Target sequence (Photosynthesis system II assembly factor Ycf48/Hcf136-like domain-containing protein, Hymenobacteraceae): MKVGYLVVCASLLFLSCSSEKKNDDDKISSKLIEYGSEERKQRRIEEQDRIWELGKKMYPSSTYDLLPIAEDTLIAATQYNGLVLTTDAGKTWKEIESPGRINELTLDNTGQLWGLKSWMGIHEADFCFLYLSSNLGKSWTKFELDTRNVFPKTFYSQPKQPLSIVDYEGKVFQLKDVNPTLSWTPIDSVSLGKENSSTPPSRTTVVTDSQERKWAYNRQGIFLIGNDTTKVY

Starting minibinder sequence: MTPYEFKERARRVYERAVAAAAERGESQERPELILVYLQRLLDDFLAAGGDLPVDWAEVEALPDLDPEELERVLAR

The site centred on a target loop containing Met120, Gly121, Ile122 and His123, with Trp119, Lys153 and Tyr168 alongside. The 76-residue binder addressed it with its first two helices, and the second also reached target Ile51, Leu54 and Met58. All structures and binding effects described here were computed, and none was measured.

## Round 1: Arg11Gln

Binder Arg11, in helix 1, rested against target Ile122. With Arg11Gln, predicted binding was essentially unchanged, and the starting sequence remained the working design. Glutamine only grazed Ile122, suggesting that arginine's charge and contact contributed little.

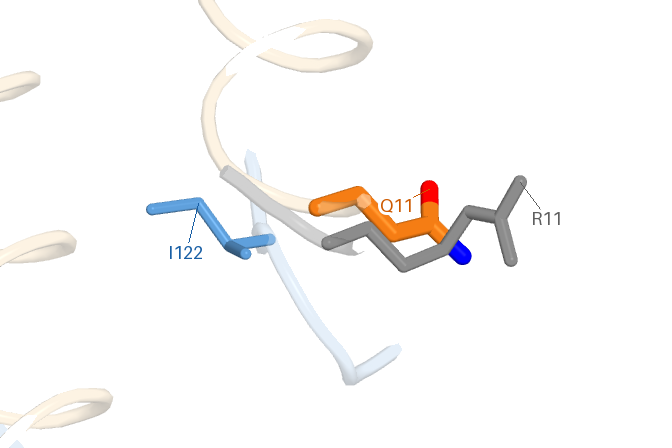
Arg11Gln beside target Ile122, with the old side chain gray, the new one orange and target residues blue. Only one of the repeated predictions is pictured each time, with dashes for its possible hydrogen bonds; the text goes by what most predictions agree on, which may be fewer bonds.

## Round 2: Leu46Lys

Leu46Lys replaced a helix 2 leucine that touched target Lys153 and Tyr168 and hydrogen-bonded to Lys153 through its backbone. The variant was predicted to bind far more weakly and was dropped. Lysine reached target Met120, bonding to its backbone, but the binder shifted and lost its hold on Lys153. A positive charge probably suited neither the nonpolar surroundings nor the nearby target lysine.

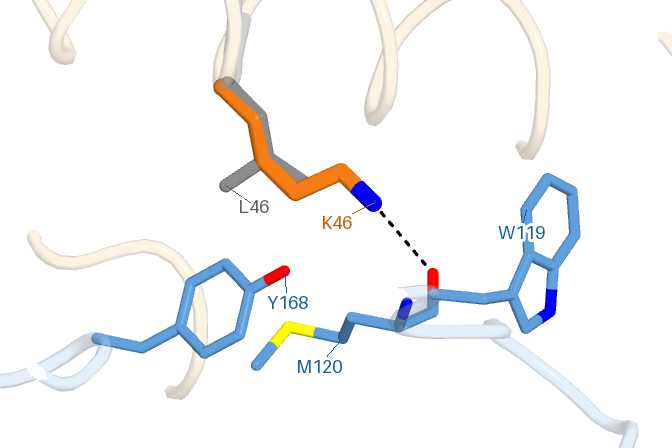
Leu46Lys with target Trp119, Met120 and Tyr168.

## Round 3: Leu52Ile

In a binder loop, Leu52 lay against target Pro201. Leu52Ile made no appreciable difference to predicted binding and was not kept. Isoleucine found no lasting partner, so the proline contact appeared dispensable.

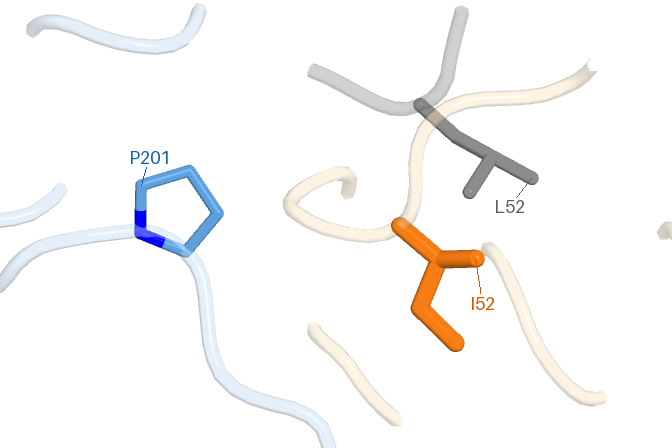
Leu52Ile near target Pro201.

## Round 4: Leu33Phe

Leu33Phe enlarged a helix 2 side chain that met target Leu54 and Met58. Predicted binding stayed about level, and leucine was retained. Phenylalanine met the same partners, implying that this nonpolar patch accepted extra bulk without rewarding it.

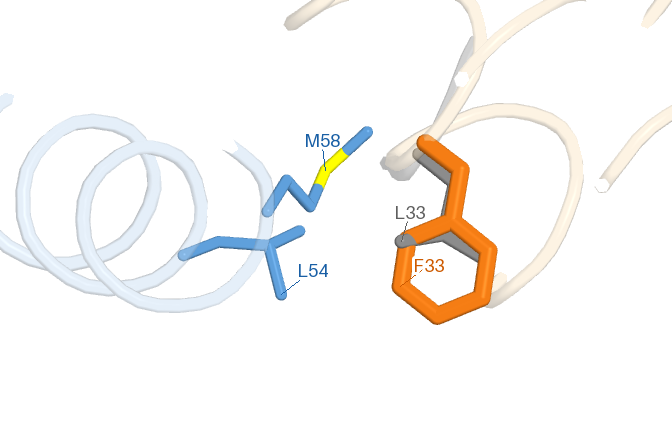
Leu33Phe with target Leu54 and Met58.

## Round 5: Gln39Val

Binder Gln39, in helix 2, nestled against target Trp119 and Ile122 and hydrogen-bonded to the backbone of Met120 and Ile122. Gln39Val was predicted to bind much more weakly and was discarded. The variant could not be placed reliably on the target. Valine is shorter and has no side-chain amide, so it probably left the loop's backbone without a key partner.

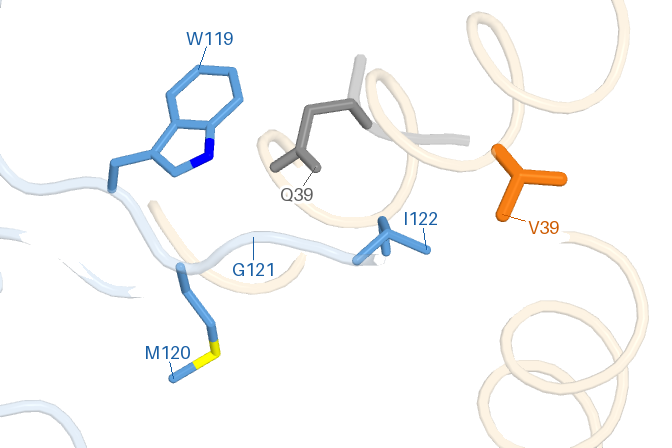
Gln39Val on the earlier pose, with target Trp119, Met120, Gly121 and Ile122.

## Round 6: Ala48Leu

Ala48Leu altered a helix 2 residue that just brushed target Arg203. The variant was predicted to bind about as tightly as the working design, which stood. Leucine likewise only skimmed Arg203, as expected for a position at the rim of the interface.

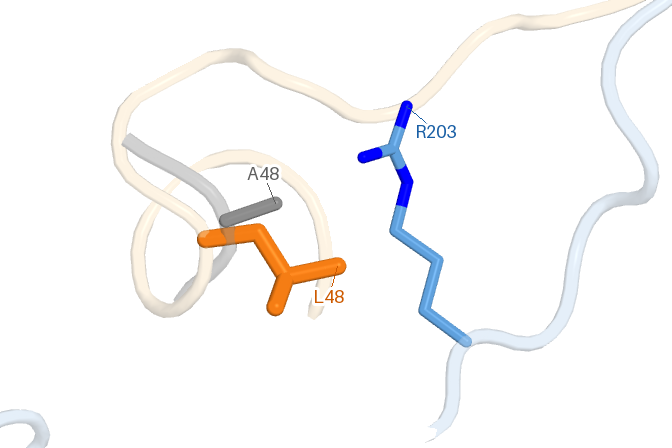
Ala48Leu near target Arg203.

## Round 7: Leu46Arg

Leu46Arg returned to the binder leucine beside target Lys153 and Tyr168. The variant was predicted to bind far more weakly and was set aside. No dependable binding arrangement emerged. Together with the lysine result, this suggested that a long, positively charged side chain was poorly tolerated here.

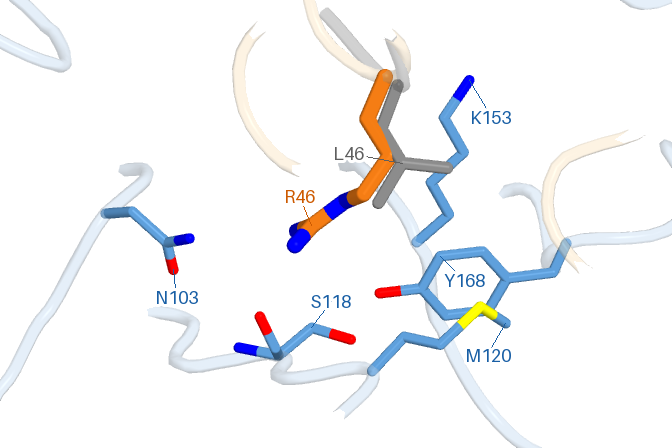
Leu46Arg on the earlier pose, with target residues including Met120, Lys153 and Tyr168.

## Round 8: Arg11Tyr

Arg11Tyr substituted an aromatic ring for the binder arginine touching target Ile122. This variant was predicted to bind more tightly and became the working design. Tyrosine contacted both Ile122 and His123, plausibly because its broad ring covered the loop better than arginine or glutamine had. The binder also repositioned, which may have contributed: its Tyr4 reached target Glu169, and its Glu32 exchanged a salt bridge with target Arg50 for one with Arg44.

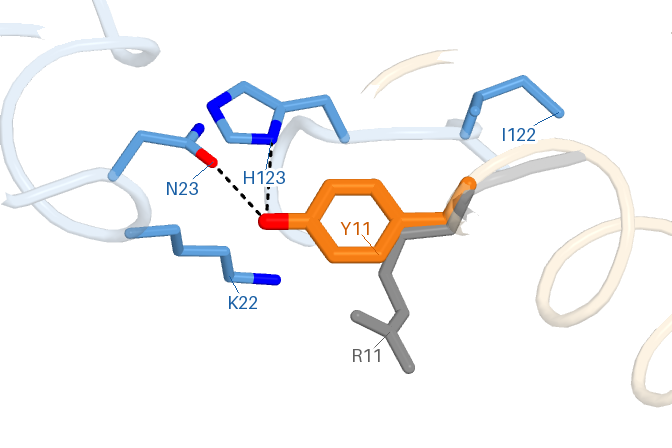
Arg11Tyr with target Lys22, Asn23, Ile122 and His123.

## Round 9: Pro3Ala

Near the start of helix 1, binder Pro3 now sat against target Met120 and Tyr168. With Pro3Ala, the binder was predicted to bind more weakly, so proline stayed. The pose moved, and alanine kept Met120 but missed Tyr168. The proline ring probably supplied useful nonpolar surface and may also have steadied the helix end.

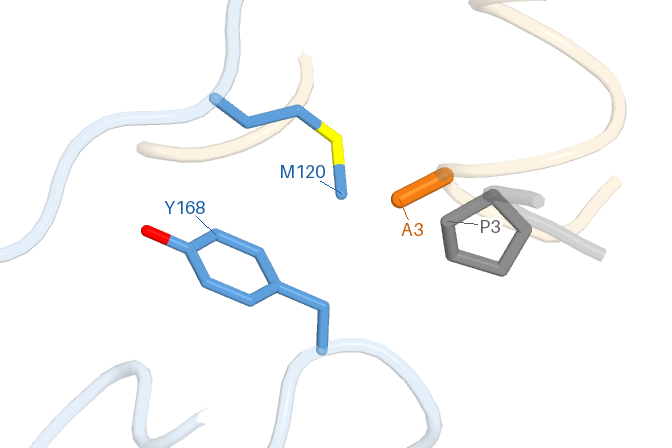
Pro3Ala with target Met120 and Tyr168.

## Round 10: Ala22Asn

Ala22Asn changed a helix 1 residue with no persistent target contact. The variant was predicted to bind more weakly and was rejected. Asparagine found no partner either, but the binder shifted and gave up its recently gained contacts with target Glu169 and Arg44. Local contacts did not explain this, although asparagine's lower helix propensity might have played a part.

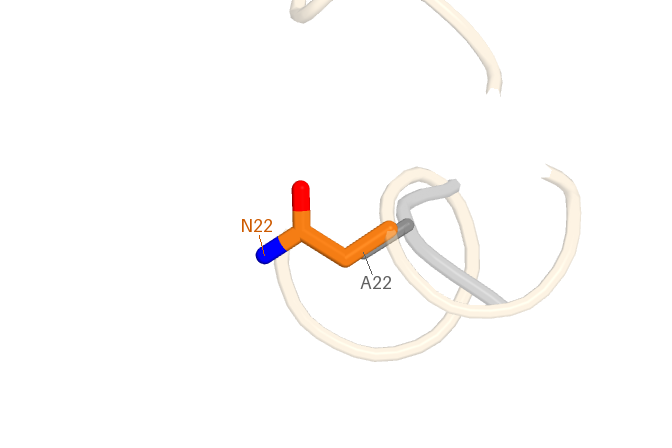
Ala22Asn, with no target residue close enough to be drawn.

## Round 11: Tyr11Ala

Tyr11Ala removed the binder ring lying on target Ile122 and His123. The resulting design was predicted to bind more weakly, and tyrosine was kept. Alanine scarcely reached Ile122, and binder Glu32 swung back from target Arg44 to Arg50. This supported the inference that the ring both covered the loop and helped set the pose.

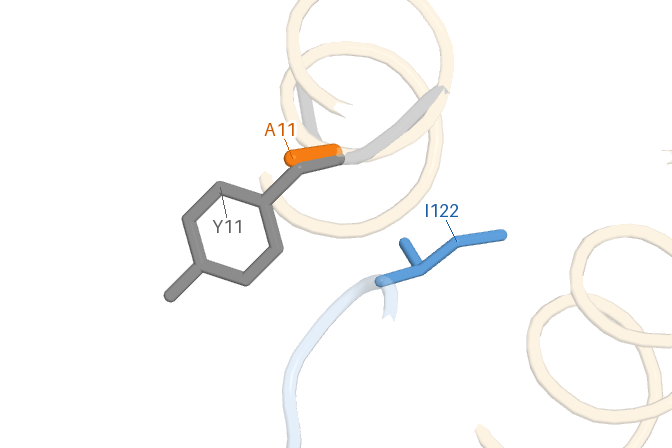
Tyr11Ala beside target Ile122.

## Round 12: Leu38Arg

Binder Leu38, in helix 2, made only glancing contact with target Ile122. Leu38Arg was predicted to bind much more weakly and was not pursued. The complex had no trustworthy pose. So light a contact hardly accounted for this; arginine may have disturbed the binder's own packing or crowded the nonpolar Ile122 with a charge.

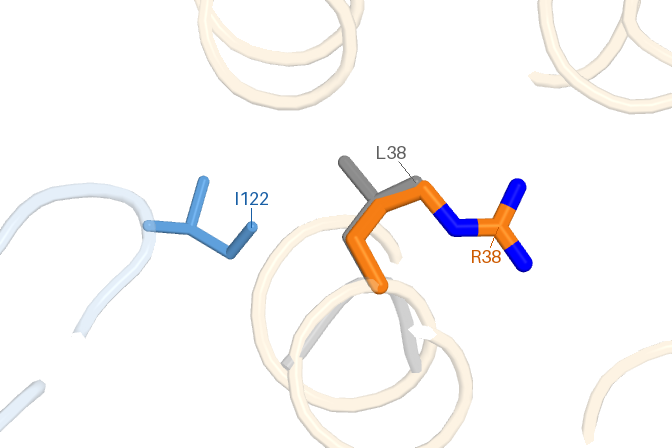
Leu38Arg on the earlier pose, beside target Ile122.

## Round 13: Asp43Lys

Asp43Lys reversed the charge of a helix 2 residue touching target Val7. Predicted binding barely moved, and aspartate remained. Lysine had no consistent target contact, while a shift brought binder Glu29 against target Arg43 and binder Leu38 against Ile122. Charge at this position seemed unimportant.

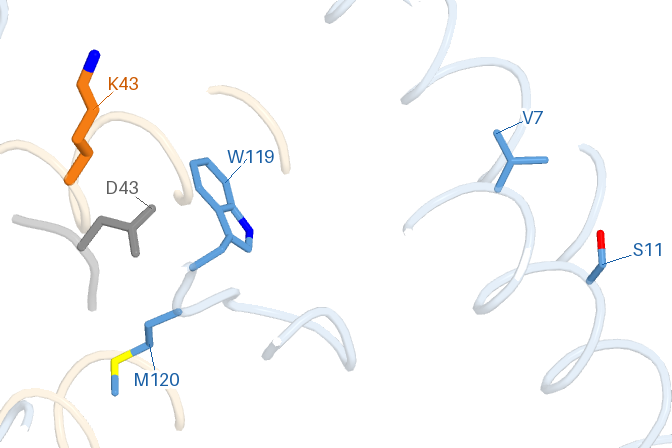
Asp43Lys with target Val7, Ser11, Trp119 and Met120.

## Round 14: Glu32Asp

In helix 2, binder Glu32 formed salt bridges with target Arg40 and Arg44. Glu32Asp was predicted to bind more weakly and was abandoned. Aspartate only just reached Arg44 and bridged neither arginine, and a new backbone hydrogen bond from binder Ala47 to target Glu195 did not compensate. With charge preserved, the shorter reach was the likely cause.

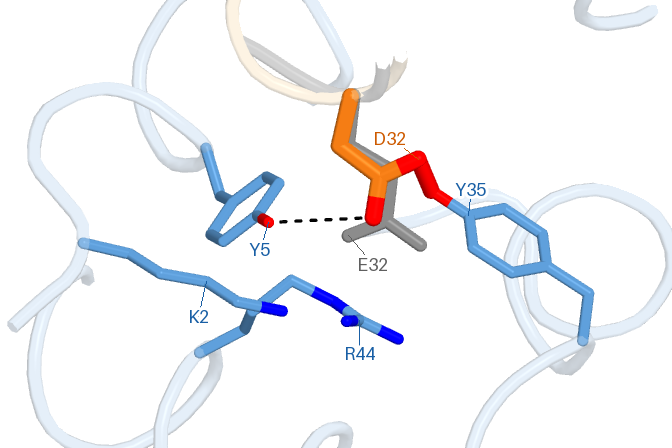
Glu32Asp with target Lys2, Tyr5, Tyr35 and Arg44.

## Round 15: Leu42Asn

Leu42Asn replaced a helix 2 leucine pressed against target Met120 and Ile122. The variant was predicted to bind far more weakly, leaving the working design in place. Its position on the target became uncertain. A small polar amide was presumably a poor substitute against these hydrophobic side chains.

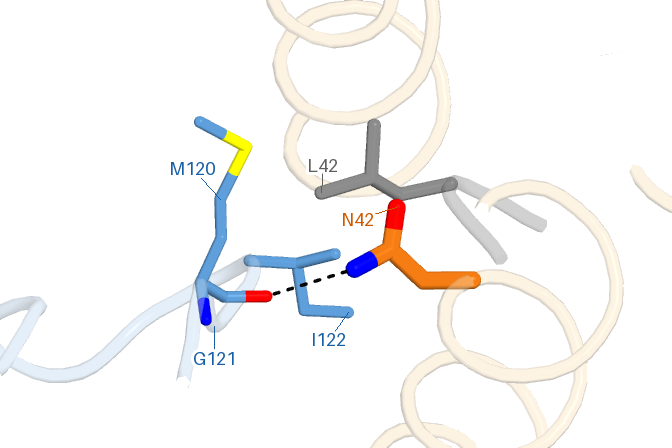
Leu42Asn with target Met120, Gly121 and Ile122.

## Round 16: Leu46Ile

Binder Leu46 now touched target Met120 and Tyr168, with a backbone hydrogen bond to Lys153. The Leu46Ile variant was predicted to bind more tightly and took over as the working design. Isoleucine kept Met120 and Tyr168 but lost the hydrogen bond, while a shift brought binder Lys7 against target Ile122. Unlike lysine and arginine, it preserved the position's hydrophobic character, and its different branching may have seated the binder better.

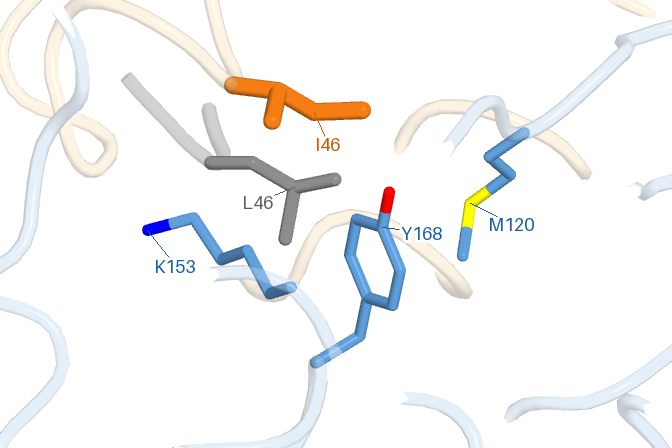
Leu46Ile with target Met120, Lys153 and Tyr168.

## Round 17: Glu15Leu

Glu15Leu changed a helix 1 residue that had no stable target partner. It was predicted to bind more weakly and was not carried forward. Leucine also stayed clear of the target. In the altered pose, binder Ile46 gained the backbone bond to target Lys153, while binder Lys7 no longer lay against target Gly121. The contacts offered no clear explanation.

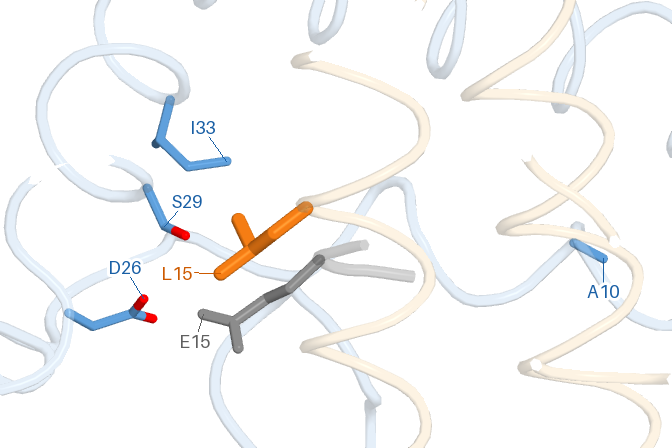
Glu15Leu with target Ala10, Asp26, Ser29 and Ile33.

## Final design and target preferences

The best design carried Arg11Tyr and Leu46Ile and was predicted to bind far more tightly than the starting binder, with a confidently modelled interface.

Final sequence: MTPYEFKERAYRVYERAVAAAAERGESQERPELILVYLQRLLDDFIAAGGDLPVDWAEVEALPDLDPEELERVLAR

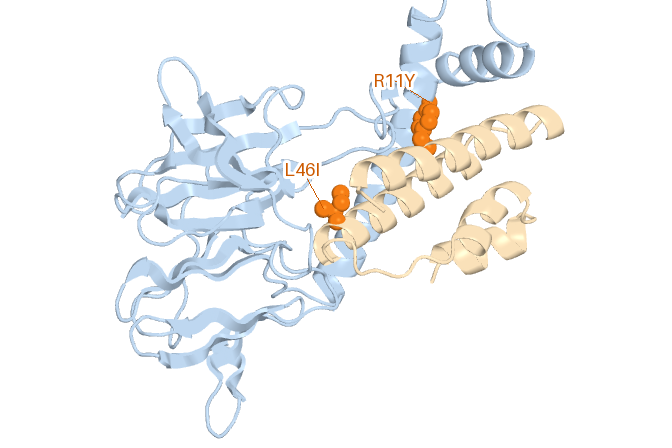
The final complex, with the target pale blue, the binder pale orange and side chains differing from the start as orange spheres.

The predictions favored close, largely nonpolar coverage of the target loop from Met120 to His123. On the binder, this meant an aromatic ring at position 11 over Ile122 and His123, leucine at 42 against Met120 and Ile122, and proline at 3 and isoleucine at 46 against Met120 and Tyr168.

The favored polar residues were those with enough reach: glutamine at 39 to bond with the loop backbone, and glutamate at 32 to pair with target Arg44. Binder Lys7 also bonded to the Gly121 backbone and paired with target Asp126, but was never varied.

Binder positions 33, 43, 48 and 52 tolerated the mutations tried. The predictions argued against positive charge at 38 or 46, a small polar residue at 42, and shorter side chains at 3, 32 or 39 or in place of Tyr11. They also disfavored asparagine at 22 and leucine at 15, so positions without steady target contact could not be assumed free to change.